# A nanobody against an IPExxxVDY family protein

How does a binder cover a hydrophobic patch that lies beside a run of polar and acidic residues? Nonpolar side chains favor burial, whereas carboxylates give up their water reluctantly and need hydrogen-bond partners in return. This site, on an IPExxxVDY family protein from Bacteroidota, presents both chemistries. All structures and outcomes here are computed rather than measured, with each effect judged by comparing predicted interfaces.

Target sequence: MKKKNQKLYYQPEPDFHLIGIASHENDYRLSWALNKKLLVNFIRSENLEIKDLKKNSVSFFSVFSTDDEQEDIRLILISNRCDNGFLIEELKNIDYFLRIPGFFDDRVLKELQKKIKELNSVIAVMLIEPQKLASWQKLVF

Starting nanobody: QVQLVESGGGLVQPGRSLRLSCAASGYPLNRNMWAWYRQAPGKQRELVASIFGRIIIVYADSVKGRFTISRDNGKNTVYLQMNSLKPEDTAVYYCNVPHKGYWGQGTQVTVSS

Backbone model:
């Protein structure tokens, strides 16, 4: 008799890279600054909605995505803050996440980090390993 | 189905230039991150250059200032311009789409007196 495969406990690995941005700028101003710096086109998308069923409440986090039909790689800028909380609670010092799909050489991430750091409105930029976050799956939408 | 075909390798003297091409079929280059890797005999593949989006370009320290990655979306082709070639640049050069894991067959570059 074959034992049941444990695939029910399998957790998929994140398929994206993550950059954390500390900034006092609001989401529209930051997205505009990133558009100029990185030569991309972030536009506002539907908010990320997080339901807390125990508290019967809903939190909304702003989302911007690059809308370039000619690019296969789509960048996502996600607020870590809402009116009354955080999306990723273990990273309260991060105001925004930049989600970047795919796997590539970390030197590309370091160059992105360097360019984002050059913005006057950015306090800090951190390369984050999403697999080390307890709730990284909240960033998959 | 995706195919990546490198060309432009060869035997050249030190100090000369070569231009490598990677022609892609079944995969639009304007939608992707691209990389060139190289592998010398008995060594691991190493990143030479990559291009992400329009302005994120990375080079290995050993080639910075001598090599230039570029792309022509109209021809669905990525290029590696290699100037001031040195014997240590001798390797098989591979075109790669990192986020998809696609690789070309490689093109040999030999720099020798």
């Amino acid at each position: 008799m074959k034992k049941k495969n444990q695939k029910l406990y399998y957790q998929p690995e994140p398929d994206f890279h993550l950059i954390g941005i500390a900034s006092h700028e609001n989401d529209y101003r930051l997205s505009w600054a990133l558009n100029k710096k990185l030569l991309v086109n972030f536009i506002r998308s539907e908010n990320l909605e997080i339901k807390d069923l125990k508290k019967n409440s809903v939190s909304f986090f702003s989302v911007f995505s690059t809308d370039d039909e000619q690019e296969d790689i789509r960048l996502i800028l996600i607020s870590n803050r809402c009116d009354n909380g955080f999306l990723i609670e273990e990273l309260k010092n991060i105001d925004y996440f930049l989600r970047i799909p795919g796997f590539f050489d970390d030197r590309v991430l370091k160059e992105l980090q360097k360019k984002i750091k050059e913005l006057n409105s950015v306090i800090a930029v951190m390369l984050i390993e999403p697999q080390k976050l307890a709730s990284w799956q909240k960033l998959v939408f | 189905q995706v195919q990546l075909v490198e060309s432009g390798g060869g035997l050249v003297q030190p100090g000369r230039s070569l231009r490598l091409s990677c022609a892609a079929s079944g995969y639009p280059l304007n939608r992707n991150m691209w990389a060139w890797y190289r592998q010398a005999p008995g060594k691991q593949r190493e990143l030479v250059a990559s291009i992400f989006g329009r302005i994120i370009i990375v080079y290995a320290d050993s080639v910075k200032g001598r090599f230039t990655i570029s792309r022509d979306n109209g021809k669905n082709t990525v290029y590696l311009q290699m100037n001031s070639l040195k014997p240590e640049d001798t390797a098989v050069y591979y075109c790669n789409v990192p986020h998809k894991g696609y690789w070309g067959q490689g093109t040999q570059v030999t720099v020798s007196s």

Numbering is sequential along each chain and follows no antibody scheme. At the start, the binder's CDR1 lies along the target loop Gln70 to Ile73, which His99 of CDR3 also reaches. CDR2 meets target Leu38, Leu39, Ile73, Leu75, Ile100 and the helix from Arg107 to Lys115. Each step applies a mutation to the template, meaning the best design so far.

## The hydrophobic patch and its borders

Step 1 changes binder Ser50 to Gly. The serine only grazes target Val108. The mutant ranks worse, and the starting design remains the template. No reliable binding pose emerges, so contacts cannot explain the loss, though glycine may loosen the strand that supports CDR2.

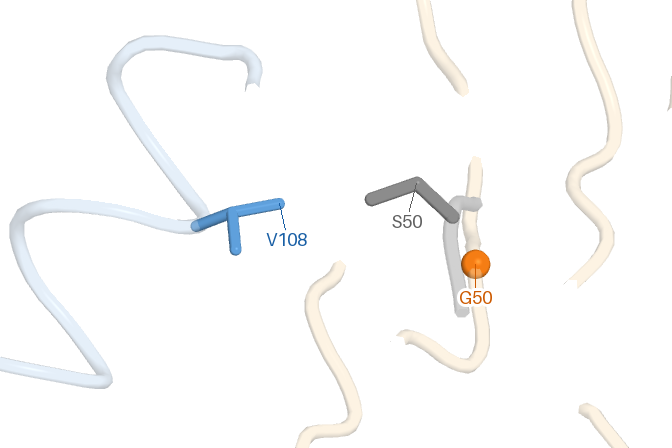
Ser50 to Gly near target Val108, with the old side chain in gray, the new residue in orange and the target in blue. Each close-up shows one of several predicted models, with close polar atoms joined by dashes; the description keeps to bonds found in a majority of the models.

Step 2 takes binder Asn32 to Ala, at a position in light contact with target Glu71, Asp72 and Ile73. The result is a predicted loss, and Asn32 stays. Again the binder cannot be placed with confidence. Perhaps the amide matters more than its faint contacts suggest, since a methyl group offers the acidic loop no hydrogen bond.

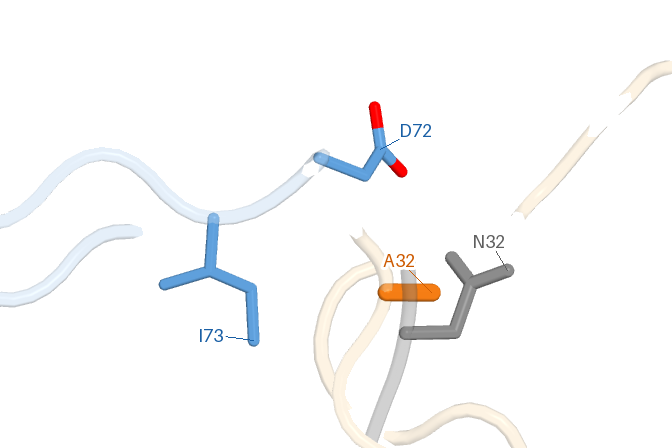
Asn32 to Ala beside target Asp72 and Ile73.

Step 3 changes binder Arg31 to Tyr. The arginine rests against target Gln70, Glu71 and Asp72. This brings a large predicted gain, and Tyr31 enters the template. Its backbone hydrogen-bonds to target Glu71, which also gains a bond from binder His99. Binder Met33 and Phe52 pick up target Phe103 and Phe104, respectively. The arginine had no salt bridge to lose, and the benefit probably comes from a better seating of the whole interface.

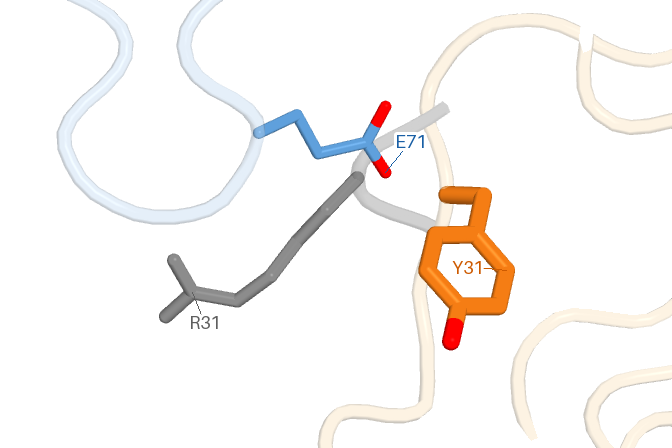
Arg31 to Tyr near target Glu71, with the old binder laid onto the new pose.

Step 4 takes binder Gly53 to Leu, where the glycine has no consistent contact with the target. The mutant outperforms the template in silico, so Leu53 is carried forward with Tyr31. The leucine meets target Val40, and binder Leu29 settles against target Gln70, Glu71 and Asp72. Some contacts lapse, including a backbone hydrogen bond from binder Asn32 to target Glu71. Covering the nonpolar valine plausibly helps to outweigh them.

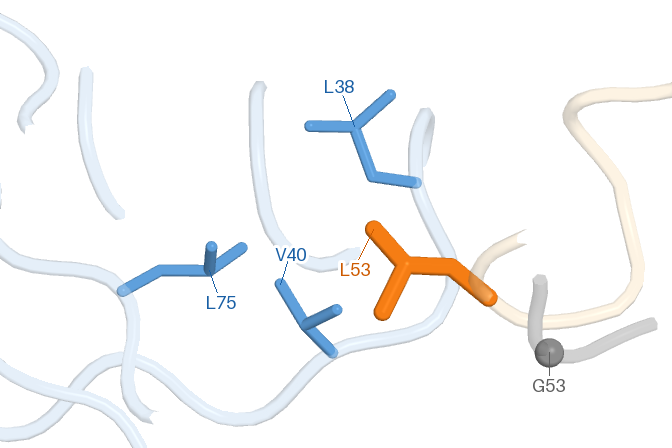
Gly53 to Leu among target Leu38, Val40 and Leu75.

## CDR1 and the acidic loop

Step 5 changes binder Asn32 to Arg. In the present template, the asparagine hydrogen-bonds to target Glu71, bonds through its backbone to Asp72 and touches Ile73. The mutant ranks far worse and is dropped. Arg32 keeps the Ile73 contact and forms a salt bridge with target Asp68, but the hydrogen bonds disappear and binder Leu29 leaves the loop. The long side chain likely reaches its charged partner at the expense of the local fit.

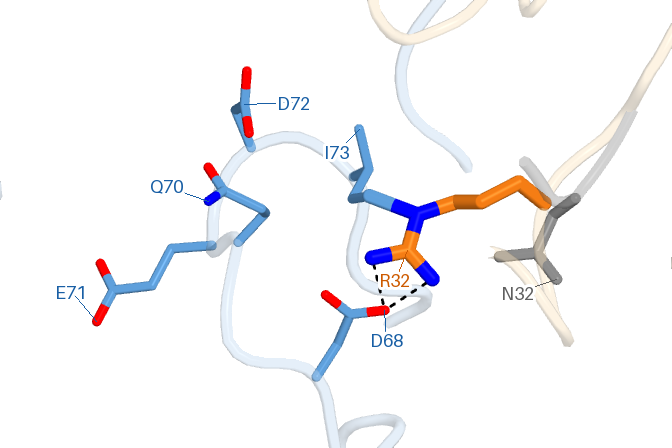
Asn32 to Arg with target Asp68 and Gln70 through Ile73.

Step 6 takes binder Leu29 to Lys. The leucine lies against target Gln70, Glu71 and Asp72. A predicted loss follows, leaving the template unchanged. Lysine merely brushes target Asp68 through Glu71 and forms no salt bridge. Hydrogen bonds from binder Asn32 to target Asp72 and from binder Arg54 to target Leu39 are lost too. A nearby opposite charge seems a poor substitute for close packing.

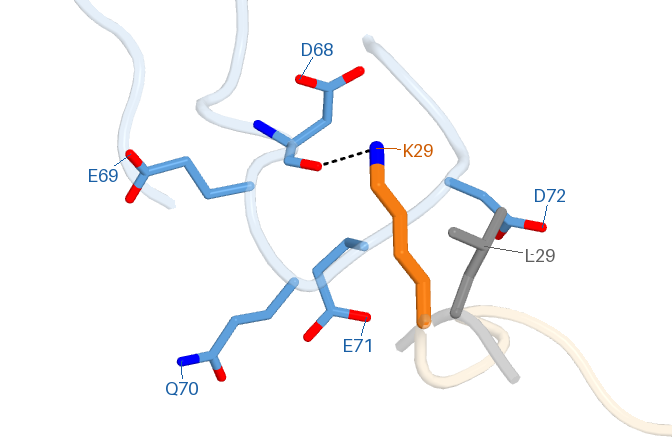
Leu29 to Lys alongside target Asp68 through Asp72.

Step 7 changes binder Asn32 to His, again replacing the partner of target Glu71, Asp72 and Ile73. The two designs rank about level, and the template keeps asparagine. Histidine hydrogen-bonds to Asp72 and still touches Ile73. Binder Asn30 gains hydrogen bonds to target Glu71, while binder Leu29 loses its contacts. Taken with alanine and arginine, this suggests that position 32 suits a fairly compact side chain that can hydrogen-bond.

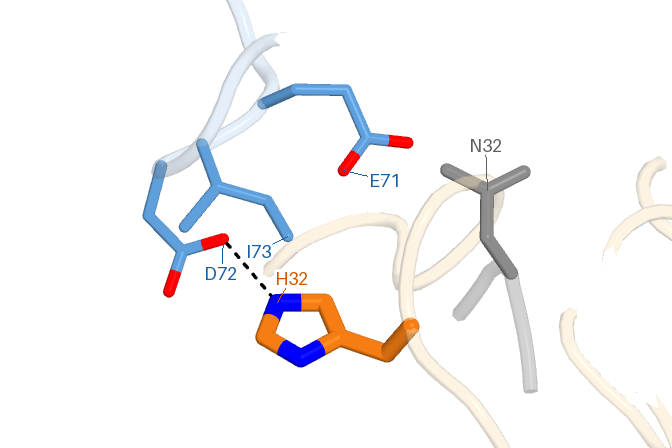
Asn32 to His beside target Glu71, Asp72 and Ile73.

Step 8 takes binder Tyr31 to Gly. In the template, the tyrosine leans on target Asp72. The mutant underperforms in silico, so Tyr31 stays. Glycine makes no lasting contact, and binder Leu29 comes off the loop, although binder Lys100 reaches target Asp72. The ring may help hold CDR1 in shape, a job for which flexible glycine is poorly suited.

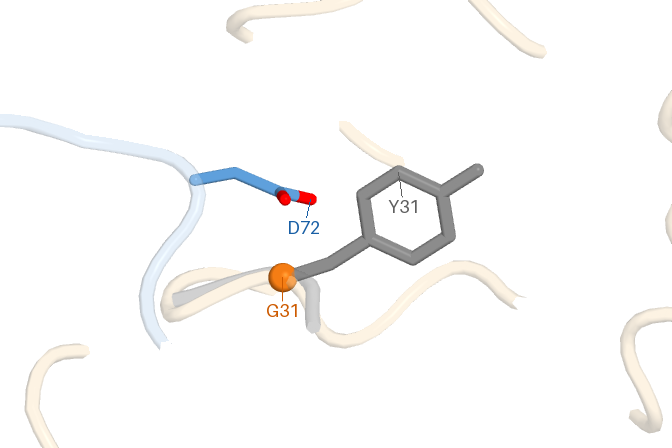
Tyr31 to Gly next to target Asp72.

## CDR3 and CDR2 around the patch

Step 9 changes binder His99 to Gly. The histidine sits against target Ile73, Gly102 and Phe104. This design ranks worse and is set aside. Gly99 only skims target Asp72 and Phe103. Binder Met33 and Pro98 gain contact with Phe103, but binder Phe52 loses target Val108. The flat imidazole probably fills a space at the edge of the patch that its neighbors cannot fully cover.

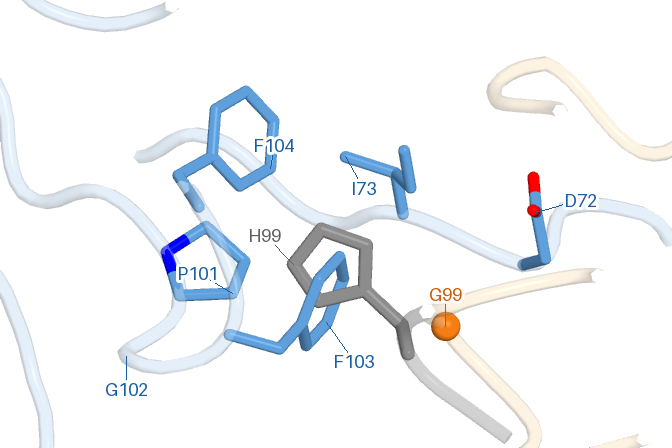
His99 to Gly with target Asp72, Ile73 and Pro101 through Phe104.

Step 10 takes binder Leu53 to Tyr, at the contact with target Val40. The outcome is a predicted loss, and leucine is retained. Tyrosine still touches Val40, but binder Arg54 loses its hydrogen bond to target Leu39, and binder His99 trades target Phe104 for Asp72. Since leucine outranks both glycine and tyrosine, a medium aliphatic group appears to reach the valine without unsettling the surroundings.

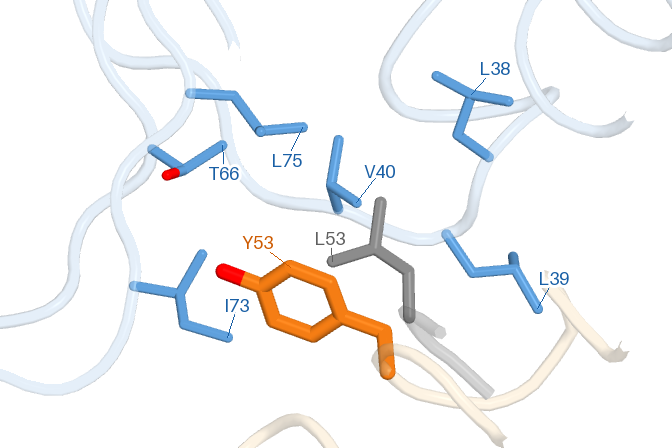
Leu53 to Tyr among target Leu38, Leu39, Val40, Thr66, Ile73 and Leu75.

Step 11 changes binder Ile56 to Val. The isoleucine lies along the target helix, touching Val108, Glu111, Leu112 and Lys115. The prediction is essentially unchanged, and Ile56 remains. Valine keeps all of these but Lys115, while binder Phe52 loses target Ile73. Both side chains are beta-branched and nonpolar, so covering Val108 and Leu112 may be the main requirement.

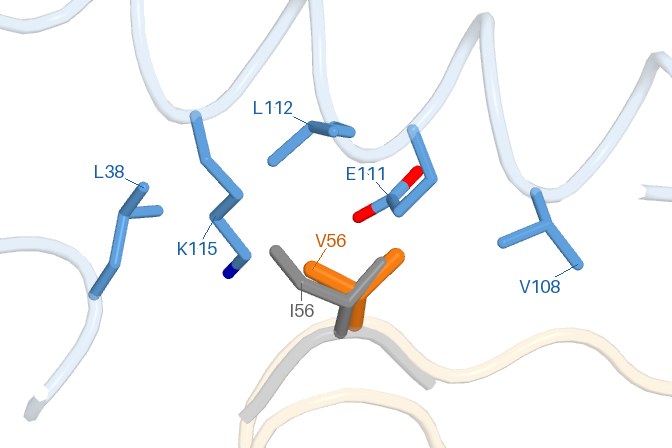
Ile56 to Val with target Leu38, Val108, Glu111, Leu112 and Lys115.

## Polar contacts at the rim

Step 12 takes binder Asn30 to Ser. The asparagine touches target Glu71 and shares a backbone-to-backbone hydrogen bond with Gln70. Serine underperforms in silico and is not kept. Its backbone bonds to target Asp72 instead, while binder Asn32 loses its bond to Glu71 and binder Leu29 loses part of its contact. The mutation appears to shift how CDR1 lines up with the loop.

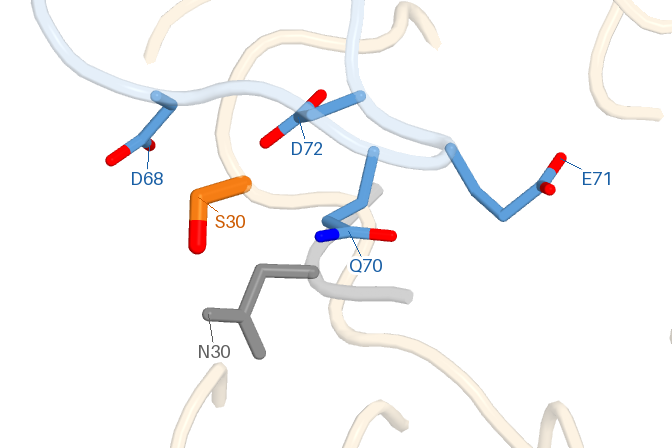
Asn30 to Ser near target Asp68, Gln70, Glu71 and Asp72.

Step 13 changes binder Tyr31 to Asp, replacing the residue that rests on target Asp72. The mutant ranks worse, so the template stands. The new carboxylate lies close to target Glu71, and binder Leu29 loses its hold on the loop. Repulsion between like charges probably contributes, though the glycine result suggests that removing the ring is costly in itself.

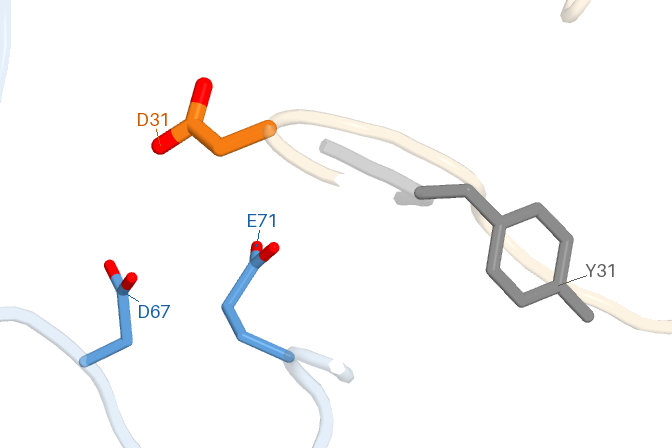
Tyr31 to Asp near target Asp67 and Glu71, with the old binder laid onto the new pose.

Step 14 takes binder Arg54 to Trp. The arginine donates a hydrogen bond to the backbone of target Leu39. The predicted loss is large, and Arg54 stays. Tryptophan lies against Leu39 without making that bond. Across the interface, binder Asn30 loses its backbone bond to target Gln70, and binder Leu29 parts from Gln70 and Asp72. Although Leu39 is hydrophobic, the useful partner seems to be its backbone carbonyl, which a long, flexible donor reaches more easily than a rigid ring.

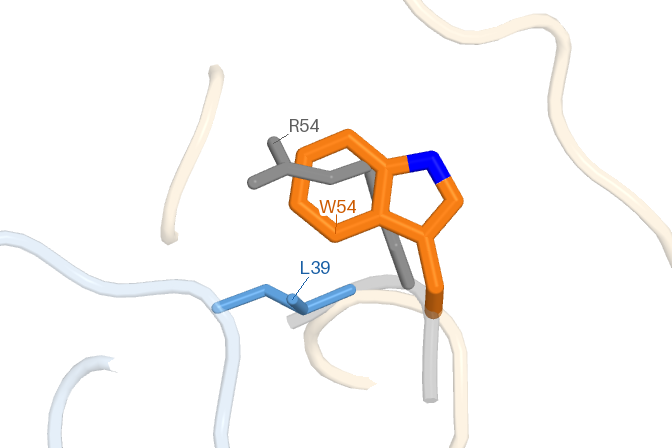
Arg54 to Trp beside target Leu39.

Step 15 changes binder Asn30 to Tyr, returning to the residue that pairs with the backbone of target Gln70 and touches Glu71. This mutant ranks below the template and is discarded. Tyr30 contacts Glu71 and bonds to it through its backbone, but the Gln70 pairing is gone. Binder Tyr31 now meets target Val40, Thr66 and Ile73, while binder Leu29 leaves the loop. Both a smaller and a larger replacement thus seem to disturb an alignment that asparagine supports.

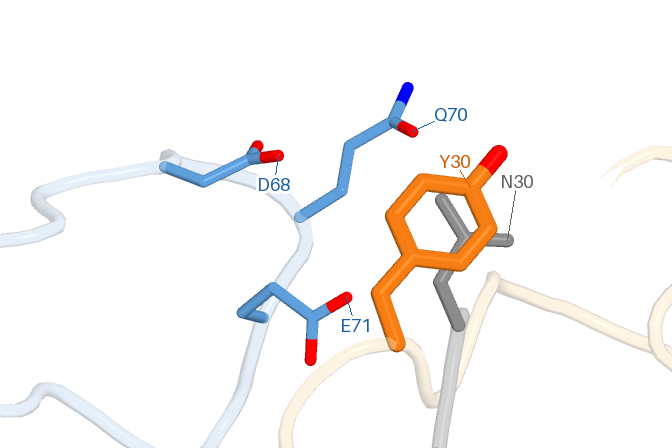
Asn30 to Tyr with target Asp68, Gln70 and Glu71.

## The whole interface

The best design is the template from step 4, carrying Arg31 to Tyr and Gly53 to Leu. It ranks far better than the start, and its interface is predicted with confidence.

Final nanobody: QVQLVESGGGLVQPGRSLRLSCAASGYPLNYNMWAWYRQAPGKQRELVASIFLRIIIVYADSVKGRFTISRDNGKNTVYLQMNSLKPEDTAVYYCNVPHKGYWGQGTQVTVSS

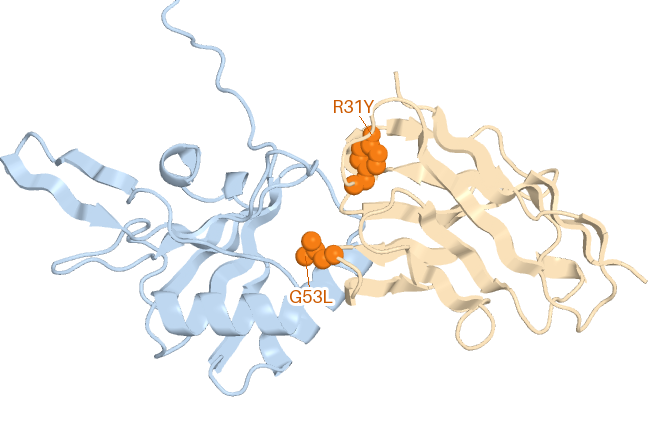
The final complex, with the target in pale blue, the binder in pale orange and the mutated side chains Tyr31 and Leu53 as orange spheres.

Along the target's acidic loop, the predictions favor close fit and hydrogen bonding. On the binder, that means leucine at 29, asparagine at 30, tyrosine at 31 and a compact polar residue, asparagine or histidine, at 32.

Around the hydrophobic patch, they favor a medium aliphatic side chain at binder position 53 for target Val40, isoleucine or valine at 56 for the helix, and histidine at 99 for target Ile73 and Phe104. Arginine at 54 supplies the donor for the backbone of target Leu39. Binder Met33, Phe52, Ile55 and Val58 complete the modelled nonpolar face, though no step tests them.

The predictions disfavor glycine at binder positions 31, 50, 53 and 99, bulky aromatics at 30, 53 and 54, serine at 30 and an acid at 31. They also disfavor answering the acidic loop with positive charge alone: lysine at 29 and arginine at 31 or 32 all rank below the neutral residues of the final design.